The target is a bacterial SinR family protein, possibly a single domain of it. Its binding site spans β-strands, neighboring helices and loops.

Target sequence: MTVYLVSYDLNTPGQKHQKLLEAIKKYPGWARISESCYAIKTNSTVQAVYDALAAIIDRNDQLYIITVSKPWTGFGPKEVNEWLDSNL

Starting nanobody (VHH) sequence: EVQLVESGGGLVQPGGSLRLSCAASGFTFSEYDMSWVRQAPGKGLEWVSYISYSGRITNYADSVKGRFTISRDNSKNTLYLQMNSLRAEDTASYYCARFALVGAQYDVWGQGTLVTVSS

Residues are numbered sequentially along each chain, not by an antibody scheme. At the start, the binder's CDR3 loop pairs backbone to backbone with target strand residues Trp30 and Arg32. CDR1 reaches target Arg32 and Glu79, while CDR2 gathers around target Glu35 and a nearby helix. All structures and binding outcomes here come from computation, not experiment. Each design mutates the template, the best sequence so far.

What does p.Val102Phe do in CDR3? Predicted affinity is about the same, and the template keeps valine. Both side chains rest against target Ala31 and Trp83, but the ring trades target Val80 for Glu79. Binder Tyr32 loses its hydrogen bond to that glutamate and binder Gly103 its backbone pairing with target Trp30, perhaps offsetting any benefit of added bulk.

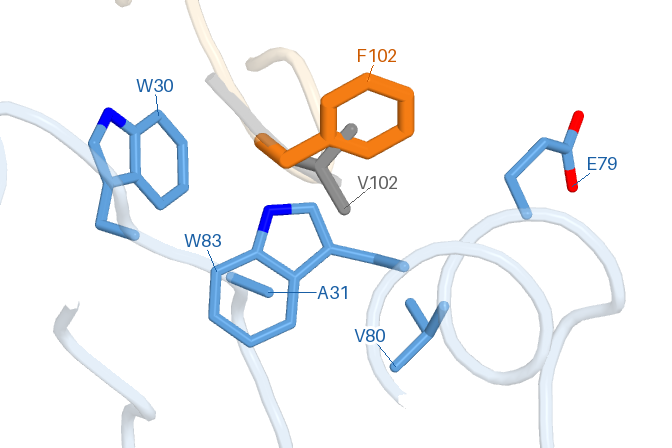
Mutation p.Val102Phe, with the old side chain gray, the new one orange, and target residues including Ala31, Val80 and Trp83 blue. Throughout, dashed lines are the polar contacts of just the one model drawn; a bond that most other predictions lack is treated as absent in the text.

How does p.Tyr53Leu fare in CDR2? The design is predicted to bind more weakly and is set aside. Tyrosine lies against target Arg32 and Glu35, whereas leucine cannot be placed reliably. A branched side chain may be a poor substitute for a flat ring beside arginine.

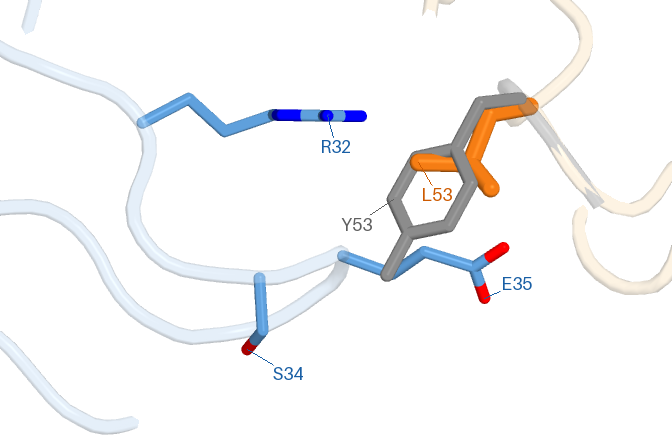
Mutation p.Tyr53Leu with target Arg32, Ser34 and Glu35.

What follows from p.Glu31Asp in CDR1? It is predicted to be tolerated, without a gain, so glutamate stays. Either residue hydrogen-bonds to target Arg32 through its own backbone, which probably explains why a shorter side chain matters little.

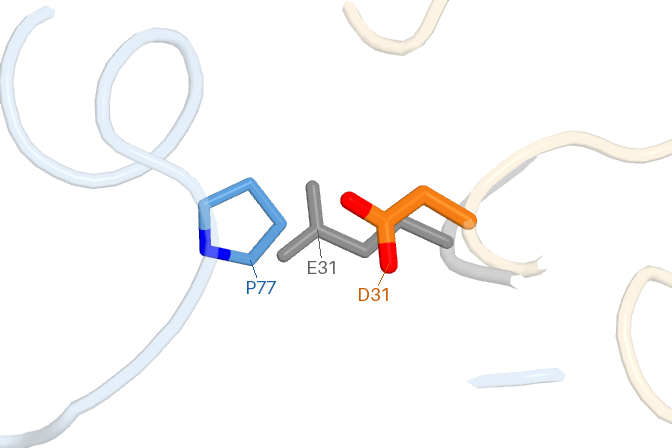
Mutation p.Glu31Asp near target Pro77.

What happens with p.Ser54Ala in CDR2? The mutation is computed to be neutral and is not kept. Removing the hydroxyl costs the side-chain hydrogen bond to target Glu35, but the backbone bond survives. Binder Arg56 and Ile57 now nestle against that glutamate, possibly compensating.

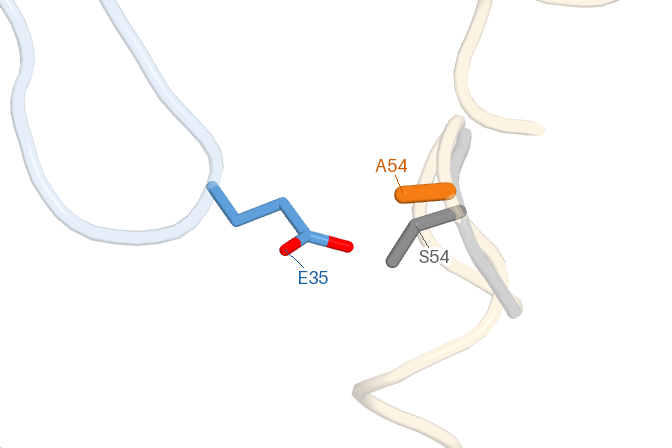
Mutation p.Ser54Ala beside target Glu35.

How does the interface respond to p.Tyr32Lys in CDR1? Predicted affinity decreases, and the template stands. Tyrosine hydrogen-bonds to target Glu79. Lysine could in principle pair with that acid, but its modelled position is too uncertain to show whether it does.

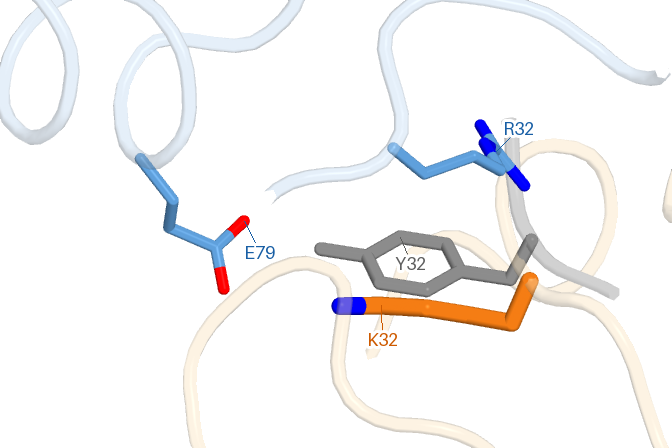
Mutation p.Tyr32Lys with target Arg32 and Glu79.

What about p.Tyr32Val? This mutation is expected to reduce affinity and is dropped. No dependable structure emerges, but valine is short and nonpolar, with nothing to replace the hydroxyl that tyrosine offers target Glu79.

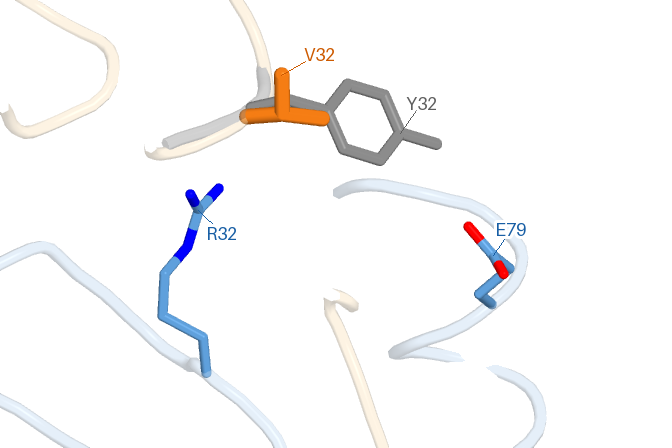
Mutation p.Tyr32Val with target Arg32 and Glu79.

Where does p.Tyr32Glu lead? It is computed to be unfavorable, so tyrosine remains. The geometry is again uncertain, though an acid might repel tyrosine's partner, target Glu79. With positive, nonpolar and negative replacements all falling short, the likely common cause is loss of tyrosine's ring and hydroxyl.

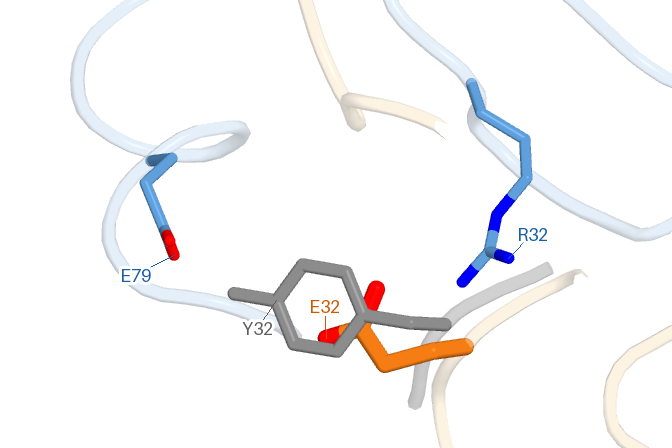
Mutation p.Tyr32Glu with target Arg32 and Glu79.

What is the effect of p.Gly103Asp in CDR3? The design is predicted to bind far more tightly and becomes the template. Glycine offers only backbone pairing with target Trp30. Aspartate preserves this, while its backbone also bonds to the Trp30 side chain and its carboxylate hydrogen-bonds to the Trp30 backbone and target Trp83. These bonds plausibly anchor the loop, since backbone and tryptophan NH groups are natural donors to a carboxylate. A close approach of like charges, binder Asp107 and target Glu79, also disappears.

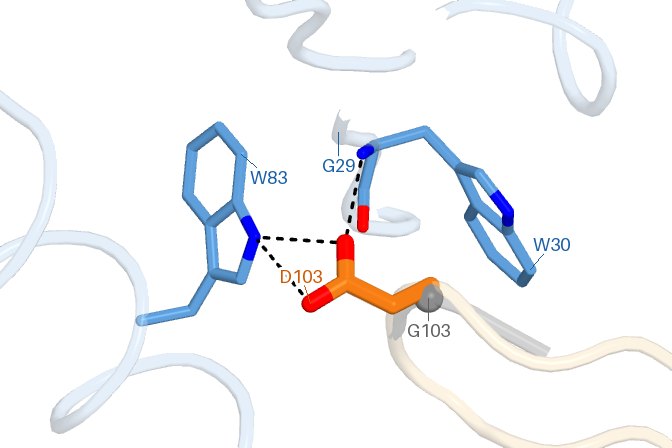
Mutation p.Gly103Asp with target Gly29, Trp30 and Trp83.

How does p.Tyr53Thr affect this template? It is predicted to be severely damaging and is discarded. Threonine is probably too small to cover target Arg32 and Glu35 as the CDR2 tyrosine does, although the model gives no trustworthy view of its contacts.

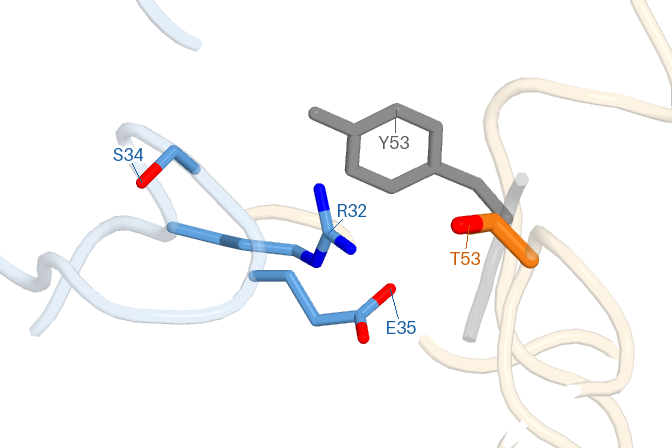
Mutation p.Tyr53Thr with target Arg32, Ser34 and Glu35.

What comes of p.Asp103Pro in CDR3? Predicted affinity decreases sharply, so aspartate stays. Proline sits against target Gly29 and Trp30 but makes none of aspartate's hydrogen bonds to Trp30 and Trp83. Lacking both a backbone NH and a polar side chain, it seems ill suited to pairing with this strand.

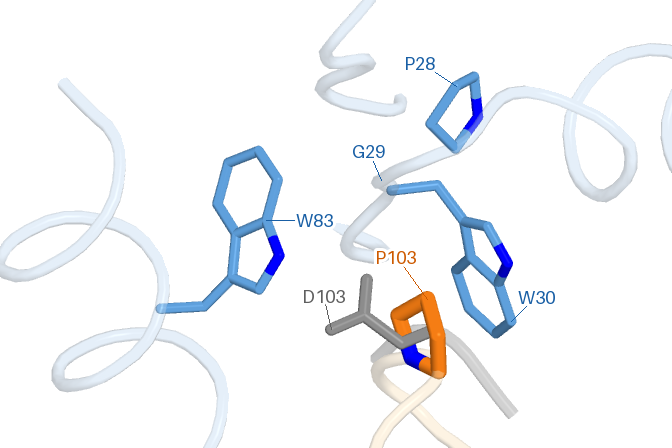
Mutation p.Asp103Pro with target Pro28, Gly29, Trp30 and Trp83.

What does p.Asn59Ser change in CDR2? It is expected to leave affinity much as it is, and is not adopted. Asparagine hydrogen-bonds to the backbone of target Gly14 and touches Gly14 and Gln18; serine simply leans on target Pro13 and Gly14. A new hydrogen bond from binder framework residue Trp47 to target Gln18 may help balance the loss.

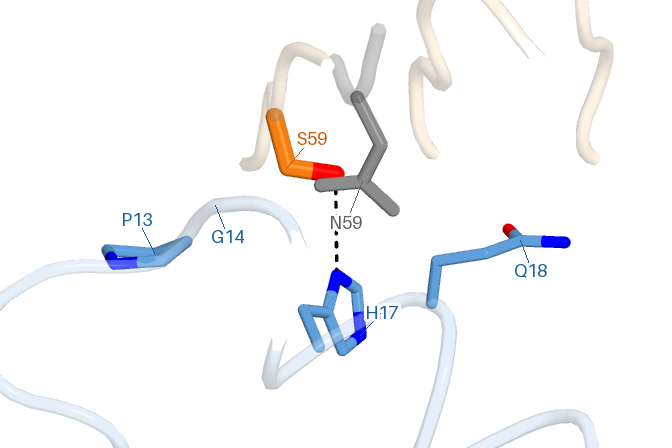
Mutation p.Asn59Ser with target Pro13, Gly14, His17 and Gln18.

And what about p.Asn59Phe? It is expected to enhance affinity and joins the template. The ring gives up the bond to target Gly14 and settles against His17, Gln18 and Leu21 on the target helix. Covering this surface, including the hydrophobic leucine, appears to be worth more than the polar contact, even though binder Tyr50 parts from target Leu21 and binder Phe99 eases away from target Lys25.

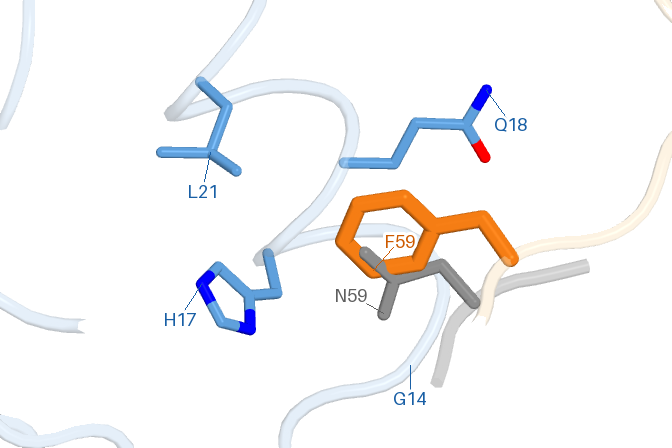
Mutation p.Asn59Phe with target Gly14, His17, Gln18 and Leu21.

How does p.Glu31Ile fare in CDR1? Predicted affinity holds steady, and the template is unchanged. Like glutamate in this template, isoleucine touches target Pro77 and bonds through its backbone to target Arg32. The negative charge therefore looks dispensable.

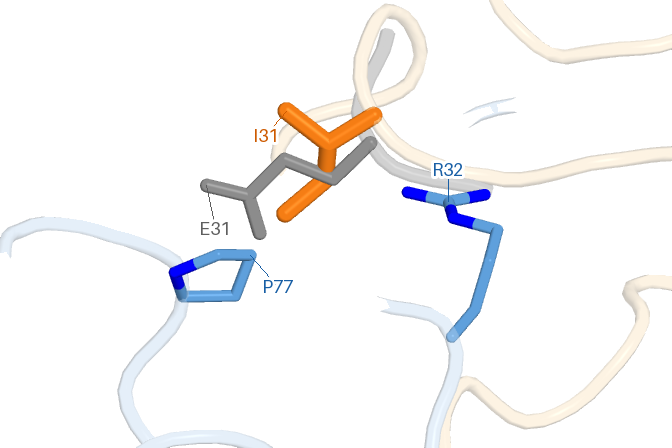
Mutation p.Glu31Ile with target Arg32 and Pro77.

What happens with p.Asp103Thr in CDR3? The design is predicted to bind more weakly and is passed over. Threonine keeps the backbone pairing and a side-chain bond to the backbone of target Trp30, and rests against Gly29 and Trp30. However, the hydrogen bonds to the side chains of target Trp30 and Trp83 vanish, suggesting that aspartate's fuller network matters.

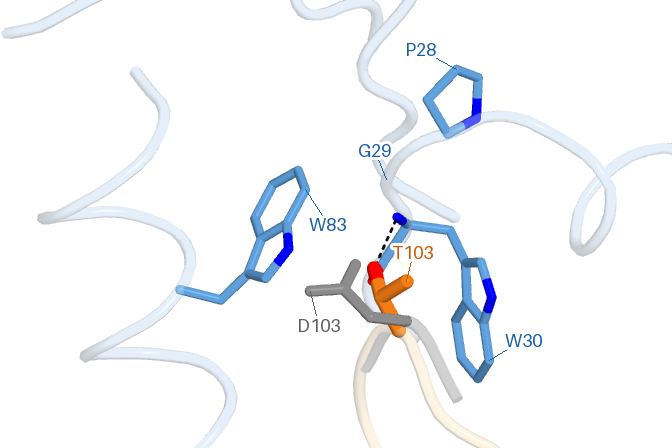
Mutation p.Asp103Thr with target Pro28, Gly29, Trp30 and Trp83.

What follows from p.Phe99Asp in CDR3? The mutation is computed to be favorable and is carried into the template. Old and new residues alike only graze target Lys25, so direct contacts do not explain the result. Longer-range attraction between aspartate and that lysine is one possibility.

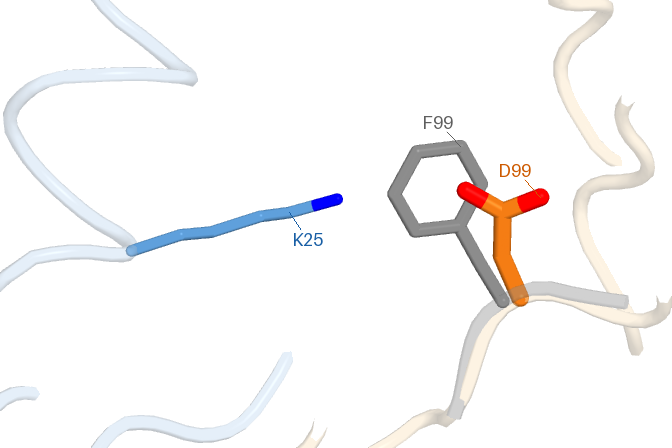
Mutation p.Phe99Asp near target Lys25.

What does p.Tyr53Phe do in CDR2? It is predicted to be tolerated but brings no advantage, so tyrosine is retained. Phenylalanine lies against target Arg32 and Glu35 just as tyrosine does, although binder Ser54 loses its backbone bond to Glu35. Taken with the leucine and threonine designs, this suggests that the ring matters more than the hydroxyl.

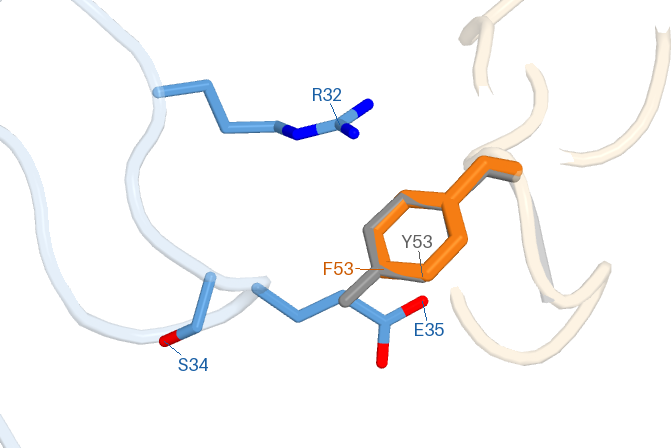
Mutation p.Tyr53Phe with target Arg32, Ser34 and Glu35.

The best design overall is p.Asn59Phe/p.Phe99Asp/p.Gly103Asp. It is predicted to bind far more tightly than the starting nanobody, and its interface is modelled with confidence.

Final sequence: EVQLVESGGGLVQPGGSLRLSCAASGFTFSEYDMSWVRQAPGKGLEWVSYISYSGRITFYADSVKGRFTISRDNSKNTLYLQMNSLRAEDTASYYCARDALVDAQYDVWGQGTLVTVSS

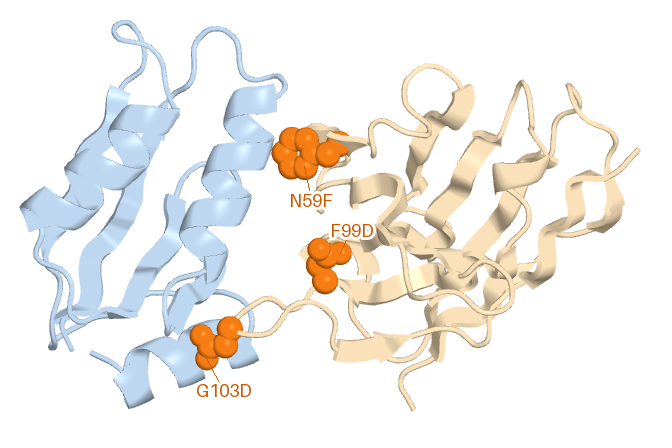
The final complex, with the target pale blue, the binder pale orange and the side chains that differ from the start as orange spheres.

Against this target, the predictions favor a CDR3 that pairs with the strand at target Trp30 and Arg32, with aspartate at binder position 103 linking target Trp30 and Trp83. They also favor phenylalanine at binder position 59 against the target helix, an aromatic ring at 53, tyrosine at 32 and, for less clear reasons, aspartate at 99. Binder Asp33 forms a salt bridge with target Arg32, binder Ser52 bonds to target Glu35, and binder Leu101 covers target Pro77 and Val80, though no design tests alternatives to these.

The binder has more latitude at position 31 (glutamate, aspartate or isoleucine), 54 (serine or alanine) and 102 (valine or phenylalanine). The predictions argue against leucine or threonine at 53, against lysine, valine or glutamate at 32, and against thinning the hydrogen bonds at 103 with threonine or, especially, proline.